User: A tyrosine on a helix of the XisI protein from an unclassified Limnothrix sits in the site this nanobody covers. Here are the sequences, with the nanobody numbered sequentially rather than by an antibody scheme.

Target: MAGDVNFRQAIQTVFQRYVGLARTDRGVELIAVCDGETGNYLLMNVGWSGRDRIHSVVVHLRAIGEQIRVEWNGTDTLIDDLIELGLREEDFVPASARSPLSAIAG

Starting nanobody: QVKLEESGGGLVQAGGSLRLSCAASGSTRSIFSYGWFRQAPGKEREFVADIANYDFPTYYADSVKGRFTIYRDNYKNTVYLQMNSLKPEDTAVYYCNAIWSIDAENYWGQGTQVTVSS

Predicted complex (target, then binder):
């Protein structure tokens, strides 16, 4: 089962789930940017909270060969949710470590 | 299975402060967001505040913005609602809510009473 899982499809499913769950009543959108050509998958906050500009990456995954490099994971749930859809823990590799922005591990 | 238990309610004078706690147990790693809702007698349950597991701004109902602050303590699996500058209109039963990331299932606590006297 895990060897047959389409990484793009699983990532898109989880991203669309999160987009559907995110609150949108404050002028901030959660958007999914899924680019199968380059293998880049981003989940971003875009908008305004009051007078504050909100423009930030929540998730950035890169599909490289048979693995997914976790460039950024601003969630507690992403990796577990992808595994629920058939990915394996060994499908994920960390980005190069950087202090101190590497607090969240996927 | 997520279980939520609220505490910290009580009677307070107008202008006072209270901190509500919501302790989560069970399968808490799959919780997408926590929220606080409240229900006054004869009224529908209304949204108060929400905090997701993202690097998002927190969200507040207009009626409480600037007075209430929601925050998490990940080590204790506990969500708090700091309520300052309380008004009699804030009198309600306050409910903790959690939304599960996999199937959007909602979990609710039993509620804790907040009463603000003039």
């Amino acid at each position: 089962m895990a060897g047959d899982v389409n990484f793009r499809q699983a990532i898109q499913t989880v991203f669309q789930r999160y987009v559907g769950l995110a609150r949108t009543d404050r002028g901030v959108e959660l958007i999914a940017v899924c680019d199968g050509e380059t293998g880049n998958y981003l989940l971003m906050n875009v908008g305004w909270s009051g007078r504050d500009r909100i423009h930030s990456v929540v998730v950035h995954l890169r599909a490289i060969g048979e693995q997914i490099r976790v460039e950024w994971n601003g969630t507690d749930t992403l990796i577990d949710d992808l595994i629920e859809l058939g990915l394996r823990e060994e499908d994920f590799v960390p980005a190069s470590a950087r202090s101190p922005l590497s607090a969240i591990a996927g | 299975q997520v279980k939520l238990e609220e505490s910290g309610g009580g009677l307070v004078q107008a202008g006072g402060s209270l901190r509500l706690s919501c302790a989560a147990s069970g399968s808490t790693r799959s919780i997408f967001s926590y929220g606080w809702f409240r229900q006054a007698p004869g009224k529908e349950r209304e949204f108060v505040a929400d905090i997701a597991n993202y690097d998002f701004p927190t969200y507040y109902a207009d009626s409480v913005k600037g007075r209430f602050t929601i925050y998490r303590d990940n080590y204790k699996n506990t969500v708090y609602l700091q309520m300052n500058s309380l008004k009699p209109e804030d009198t309600a039963v306050y409910y903790c809510n959690a939304i599960w990331s996999i199937d959007a299932e909602n979990y609710w606590g039993q509620g804790t009473q907040v009463t603000v006297s003039s």

What surrounds that tyrosine?

Reply: The target's Tyr18 lies near Leu21 and Ala22, and the nanobody's Phe32 rests on all three. The site also has a strand surface around Leu30 and Val58 and an acidic stretch including Asp76 and Asp81. All structures and outcomes here are computed, not measured. Each step mutates the nanobody and is compared with the baseline, the best design so far.

User: The first step combines R29I and I31Y in CDR1 with Y54H and P57L in CDR2. Arg29 forms a salt bridge with the target's Asp80, Ile31 grazes Thr77, Tyr54 lies against Leu30, Val58 and Thr75, and Pro57 has no stable partner. What happens?

Reply: Computed binding goes down sharply, and no reliable pose emerges. Losing a salt bridge while putting polar histidine on a hydrophobic patch could explain it, but the four effects cannot be separated.

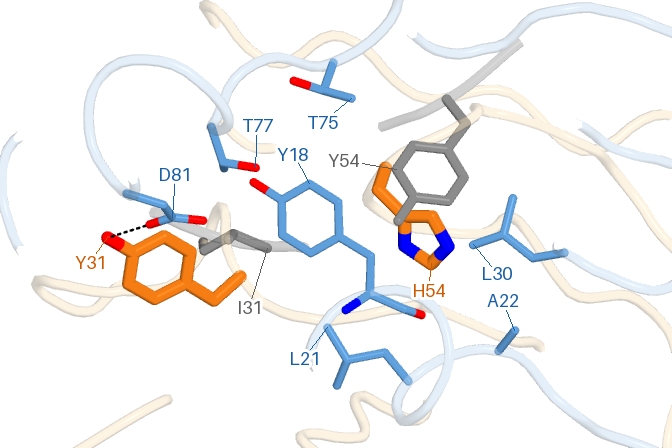
Y54H and I31Y near the target's Tyr18, Leu30 and Thr75, with old side chains gray, new ones orange and target residues blue. The close-ups each come from a single predicted structure, whose polar contacts are dashed; the discussion ignores those that don't recur across predictions.

User: What about S30T with S101L? Ser30 brushes the target's Thr77, while Ser101 in CDR3 sits against Thr77 and hydrogen-bonds to Asp81.

Reply: The pair is predicted to be very damaging, leaving the placement uncertain. Leucine has no hydroxyl to offer Asp81, which is a plausible cause.

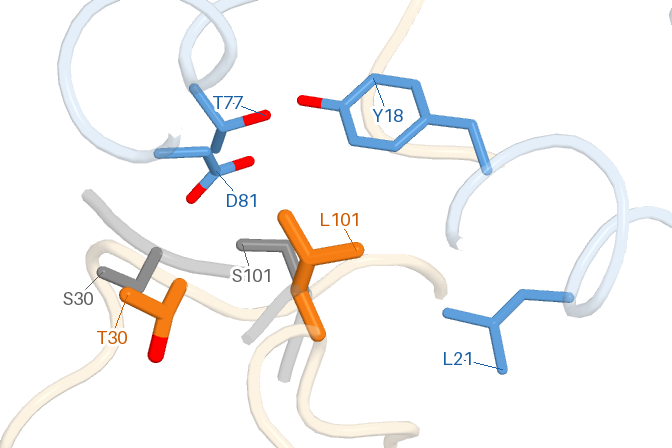
S101L and S30T beside the target's Tyr18, Thr77 and Asp81.

User: S30D and P57A change two residues with little or no target contact. How do they fare?

Reply: They are predicted to weaken binding greatly, with no trustworthy pose. Aspartate may be repelled by the acidic stretch, or CDR2 may need proline's rigidity.

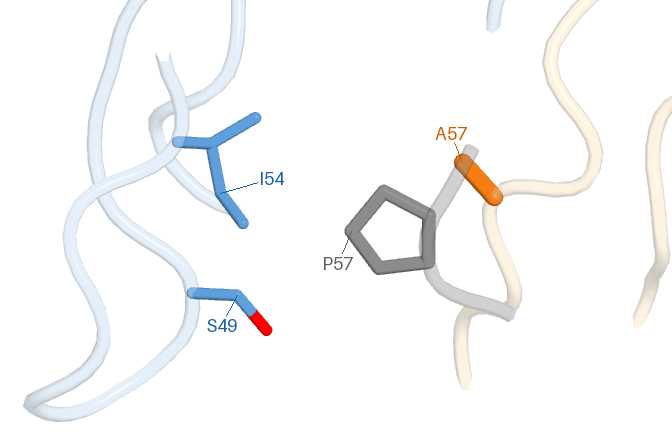
P57A, laid onto the earlier design's pose, near the target's Ser49 and Ile54.

User: Next come F56M and I102R. Phe56 just reaches the target's Asn45, and Ile102 hydrogen-bonds through its backbone to Arg17.

Reply: Computed binding goes up substantially, making this the baseline. Met56 settles on the target's Val28, and Arg102 forms salt bridges with Asp81 and Glu84, although the nanobody's Phe47 and Asn53 lose contacts. Charge pairing and a more flexible hydrophobic side chain may both contribute.

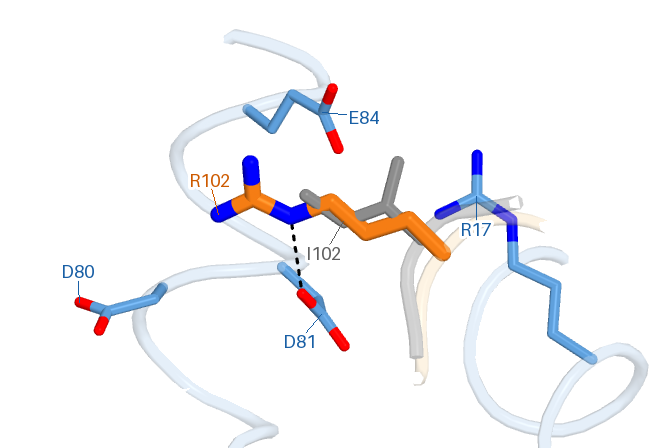
I102R with the target's Arg17, Asp81 and Glu84.

User: And T58P, A104G and N106Q? Of the old residues, only Ala104 touches the target, lightly, at Leu21.

Reply: The modelled interface improves, and all three are carried forward. Gly104 still only skims Leu21 and the others have no steady partner, so contacts do not explain the gain. Loop shape might.

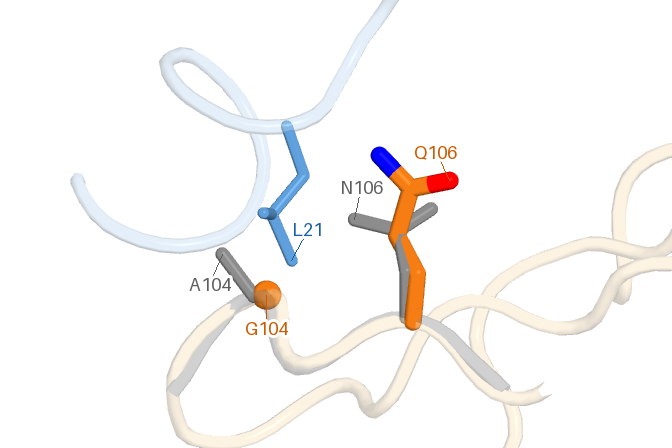
A104G and N106Q with the target's Leu21.

User: Now take R29L, Y59H, N97Y and I99L. Arg29 pairs with the target's Asp80, Tyr59 leans on Arg26, Asn97 has no regular contact, and Ile99 grazes Leu21 and Arg23.

Reply: This set is predicted to weaken binding, so the baseline stays. Leu99 sits more firmly on Leu21 and His59 keeps Arg26, but Leu29 merely brushes Asp76 and Thr77. The missing salt bridge may outweigh the added packing.

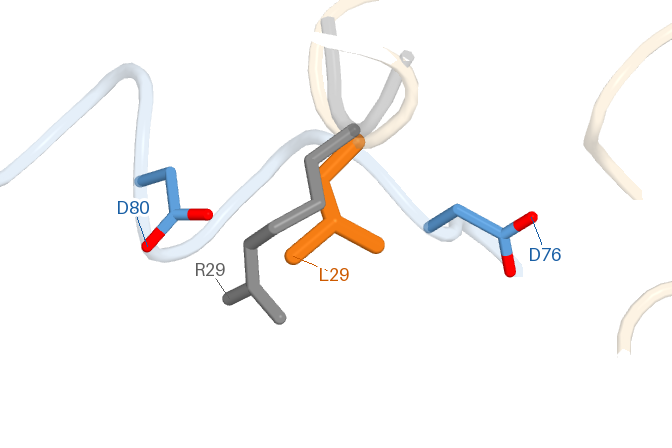
R29L near the target's Asp76 and Asp80.

User: What of M56L, R102F, G104V and Q106D? Met56 rests on the target's Val28, Arg102 engages Asp81 and Glu84, Gly104 skims Leu21, and Gln106 has no partner.

Reply: Computed binding goes down. Leu56 covers Val28 and Asn45, but Phe102 hardly reaches Arg17, and the nanobody's Arg29 lets go of Asp80. Having fewer charge pairs with the acidic stretch is a likely cause.

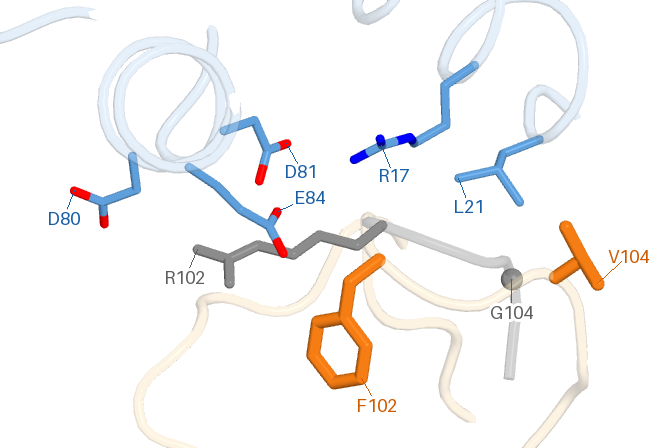
R102F and G104V with the target's Arg17, Leu21, Asp81 and Glu84.

User: Then D55I with G104H? Asp55 hydrogen-bonds to the target's Asn45, Trp72 and Gly74, and Gly104 is still at the edge of Leu21.

Reply: The modelled interface deteriorates markedly, despite new contacts from the nanobody's Phe47 and Tyr59. Ile55 retains only the backbone bond to Asn45, and His104 leaves Leu21. Aspartate's polar network probably helps seat CDR2, though histidine may share the blame.

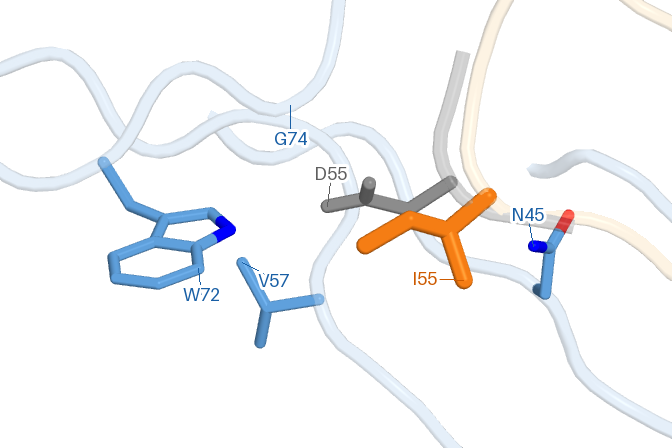
D55I among the target's Asn45, Trp72 and Gly74.

User: How about Y54F and W100R? Tyr54 lies on the target's Leu30, Val58 and Thr75, and Trp100 barely meets Leu21.

Reply: They are predicted to be advantageous and join the baseline. Phe54 keeps the same partners, and Arg100 remains marginal. The nanobody's Pro57 replaces Met56 on Val28, Met56 moves onto Asn45, Phe47 regains Arg23, and two salt bridges disappear. The largely hydrophobic patch may prefer a ring without a hydroxyl, but neither mutation is tested alone.

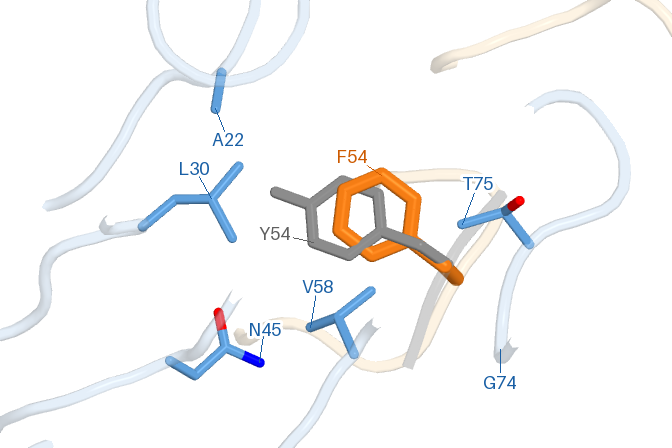
Y54F with the target's Leu30, Val58 and Thr75.

User: Suppose F54Y restores that hydroxyl, and G104R replaces the glycine beside the target's Leu21.

Reply: That is predicted to weaken binding severely. Tyr54 has the same neighbours and both salt bridges return, but Arg104 finds no partner, and packing on the target's Leu21, Ala22 and Val28 thins. This suggests that hydrophobic fit matters more than those charge pairs, with either mutation possibly disturbing it.

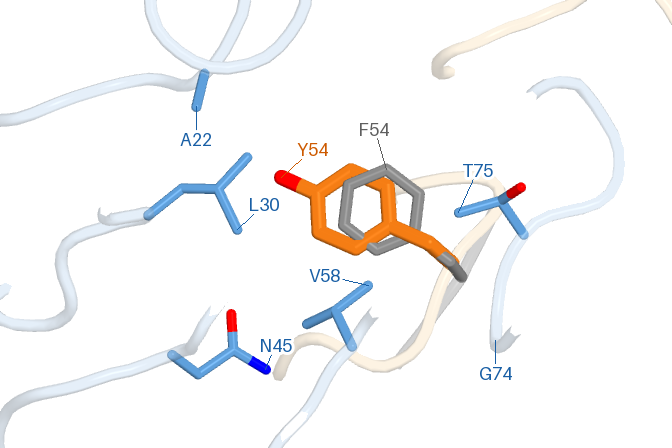
F54Y with the target's Ala22, Leu30, Val58 and Thr75.

User: Consider R29Y, F32L, M56F and R102E. In this baseline, Arg29 pairs with the target's Asp76, Phe32 covers Tyr18, Leu21 and Ala22, Met56 touches Ala22 and Asn45, and Arg102 bonds through its backbone to Arg17.

Reply: Computed binding goes down steeply, and no dependable pose remains. Shrinking Phe32 and removing positive charge near an acidic surface are both plausible reasons.

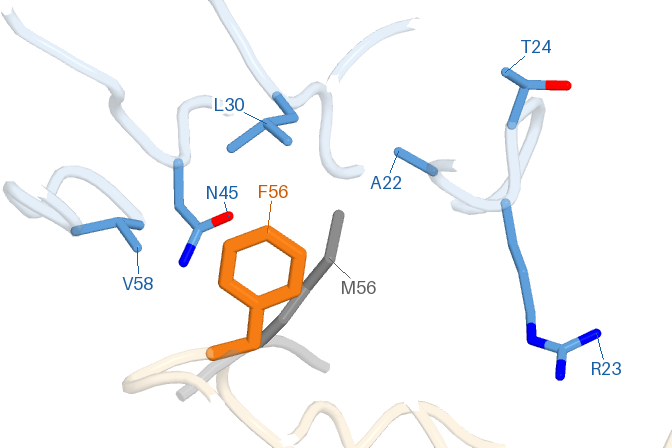
M56F near the target's Ala22, Leu30 and Asn45.

User: What do A52K, N53T, Y59L and Q106N do? Ala52 and Gln106 lack stable contacts, Asn53 brushes the target's Gly74 and Asp76, and Tyr59 rests on Arg23.

Reply: Together they are predicted to strengthen binding, giving a new baseline. Lys52 lies against the target's Ala22 and hydrogen-bonds to the backbone of Arg23, Leu59 spreads across Arg23, Thr24 and Asp25, and Met56 regains Val28. Thr53 and Asn106 change little, so broader coverage of that target loop probably accounts for the gain.

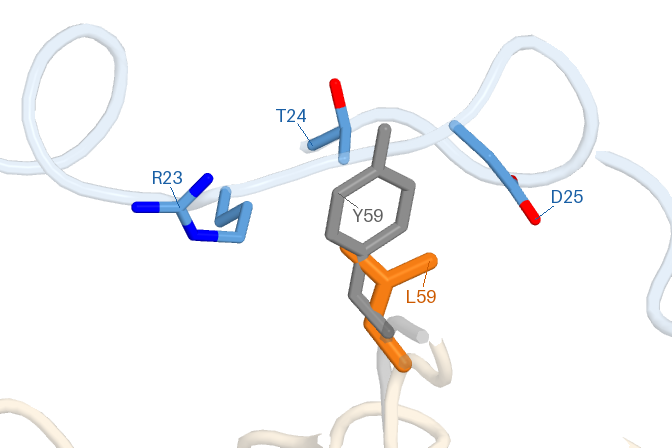
Y59L along the target's Arg23, Thr24 and Asp25.

User: And I31S, K52L and S101L? Ile31 grazes the target's Thr77, Lys52 holds Ala22 and Arg23, and Ser101 sits between Tyr18 and Thr77, bonded to Asp81.

Reply: The modelled interface deteriorates badly, with no credible pose. Neither leucine can make the side-chain hydrogen bond of the residue it replaces, which may be why.

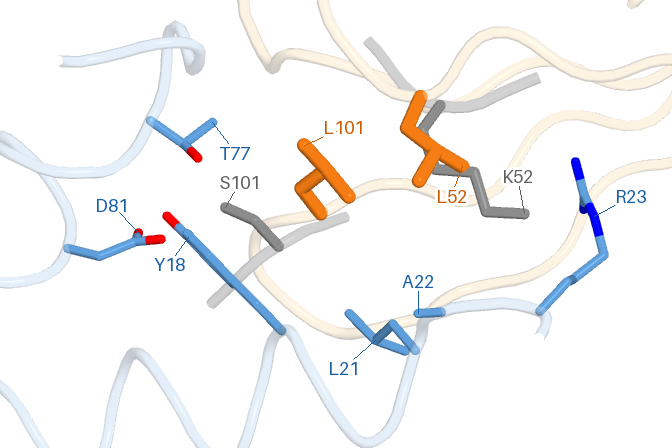
S101L and K52L with the target's Tyr18, Ala22, Arg23 and Asp81.

User: T53H and S101W put rings where Thr53 skims the target's Gly74 and Asp76 and where Ser101 meets Tyr18, Thr77 and Asp81. What follows?

Reply: They are predicted to be highly damaging, and the placement is again unresolved. Tryptophan is probably too bulky for the space serine occupies.

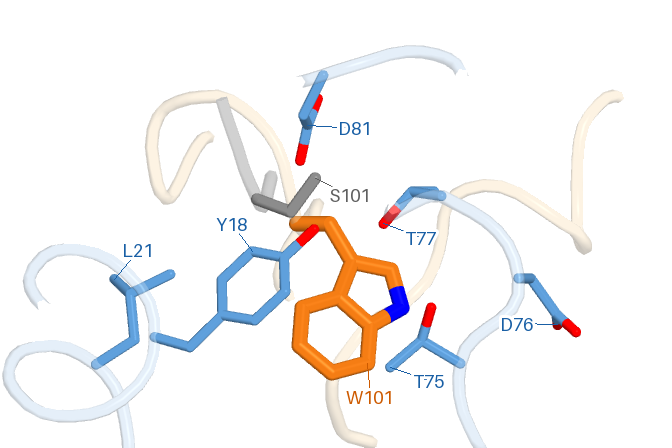
S101W among the target's Tyr18, Thr77 and Asp81.

User: What about I31V, K52D, T53P and S101E? The old residues have those same contacts, with Lys52 on the target's Arg23 loop and Ser101 at Asp81.

Reply: Computed binding goes down a long way, without a reliable pose. Glu101 would face the like-charged Asp81, and Asp52 cannot donate lysine's hydrogen bond. Leucine, tryptophan and glutamate at 101 all coincide with a lost pose, suggesting a need for something small and polar, though each comes with other mutations.

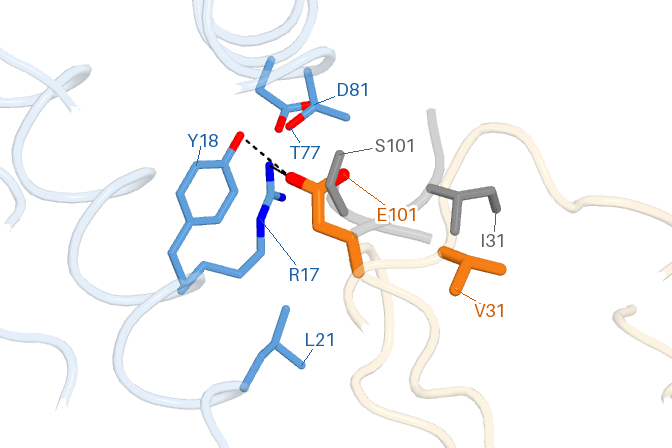
S101E and I31V near the target's Tyr18, Thr77 and Asp81.

User: How do D50E and R102E fare? Asp50 sits against the target's Arg23, and Arg102 has its backbone bond to Arg17.

Reply: The pair is predicted to weaken binding. Glu50 hardly touches Arg23, and Glu102 lands close to the target's Glu84, where repulsion is likely. CDR2 also loses packing on Val28 and Leu30, which new contacts with Asp76 and Asp80 apparently cannot offset.

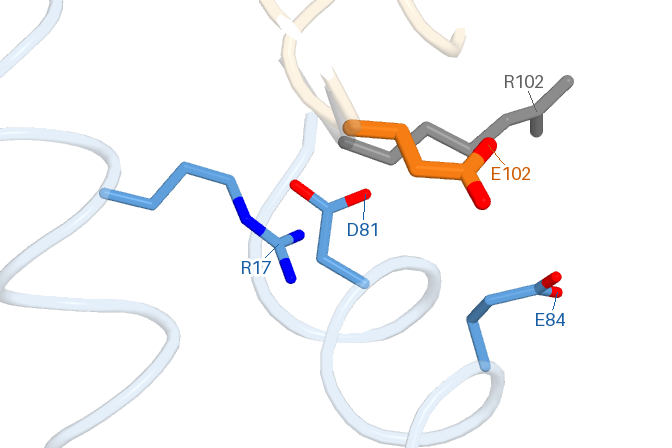
R102E with the target's Arg17, Asp81 and Glu84.

User: And P57Y with G104D? Pro57 now nestles against the target's Val28, Ser49 and Ile54, while Gly104 skims Leu21.

Reply: The modelled interface deteriorates strongly. Tyr57 contacts the target's Asn45 and Ile54, and Asp104 has no partner. Two salt bridges appear, but the nanobody's Lys52 loses its hydrogen bond and Met56 leaves Val28. The larger ring may displace CDR2, although Asp104 could also contribute.

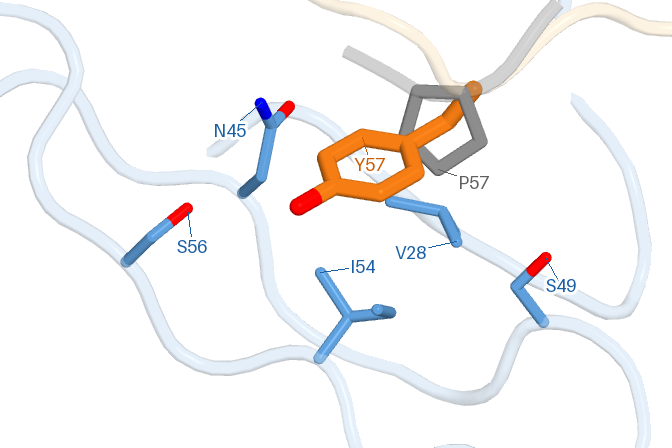
P57Y near the target's Val28, Asn45, Ser49 and Ile54.

User: Which design comes out best overall?

Reply: It is the baseline carrying A52K, N53T, Y54F, F56M, T58P, Y59L, W100R, I102R and A104G, with position 106 back to asparagine. Its interface is modelled confidently, and its predicted binding is far stronger than the starting nanobody's.

Final nanobody: QVKLEESGGGLVQAGGSLRLSCAASGSTRSIFSYGWFRQAPGKEREFVADIKTFDMPPLYADSVKGRFTIYRDNYKNTVYLQMNSLKPEDTAVYYCNAIRSRDGENYWGQGTQVTVSS

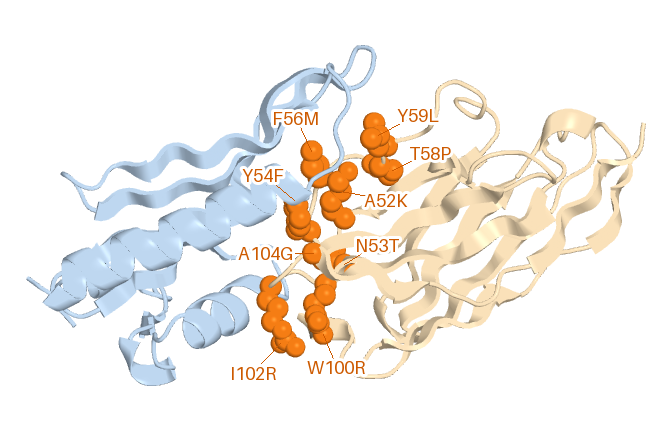
The whole final complex, with the target pale blue, the nanobody pale orange and side chains that differ from the start as orange spheres.

User: So what does this target want from a binder?

Reply: The predictions favor hydrophobic packing held in place by a few hydrogen bonds, though mutations always come in groups, so individual roles are inferred. The nanobody's Phe32 and Ile99 cover the target's helix around Tyr18 and Leu21. In CDR2, Phe54, flexible Met56 and compact Pro57 cover the target's Val28, Leu30 and Val58, with Asp55 as a polar anchor. Lys52 and Leu59 hold the target's Arg23 loop. In CDR3, small, polar Ser101 bonds to Asp81, and arginine suits position 102 near the acidic helix, even though its salt bridges do not persist.

The predictions disfavor bulk at 101, negative charge at 101 or 102, a hydrophobic residue at 55, and replacing Pro57 or Arg29. They also favor keeping 104 small and preserving hydrophobic packing rather than trading it for extra salt bridges.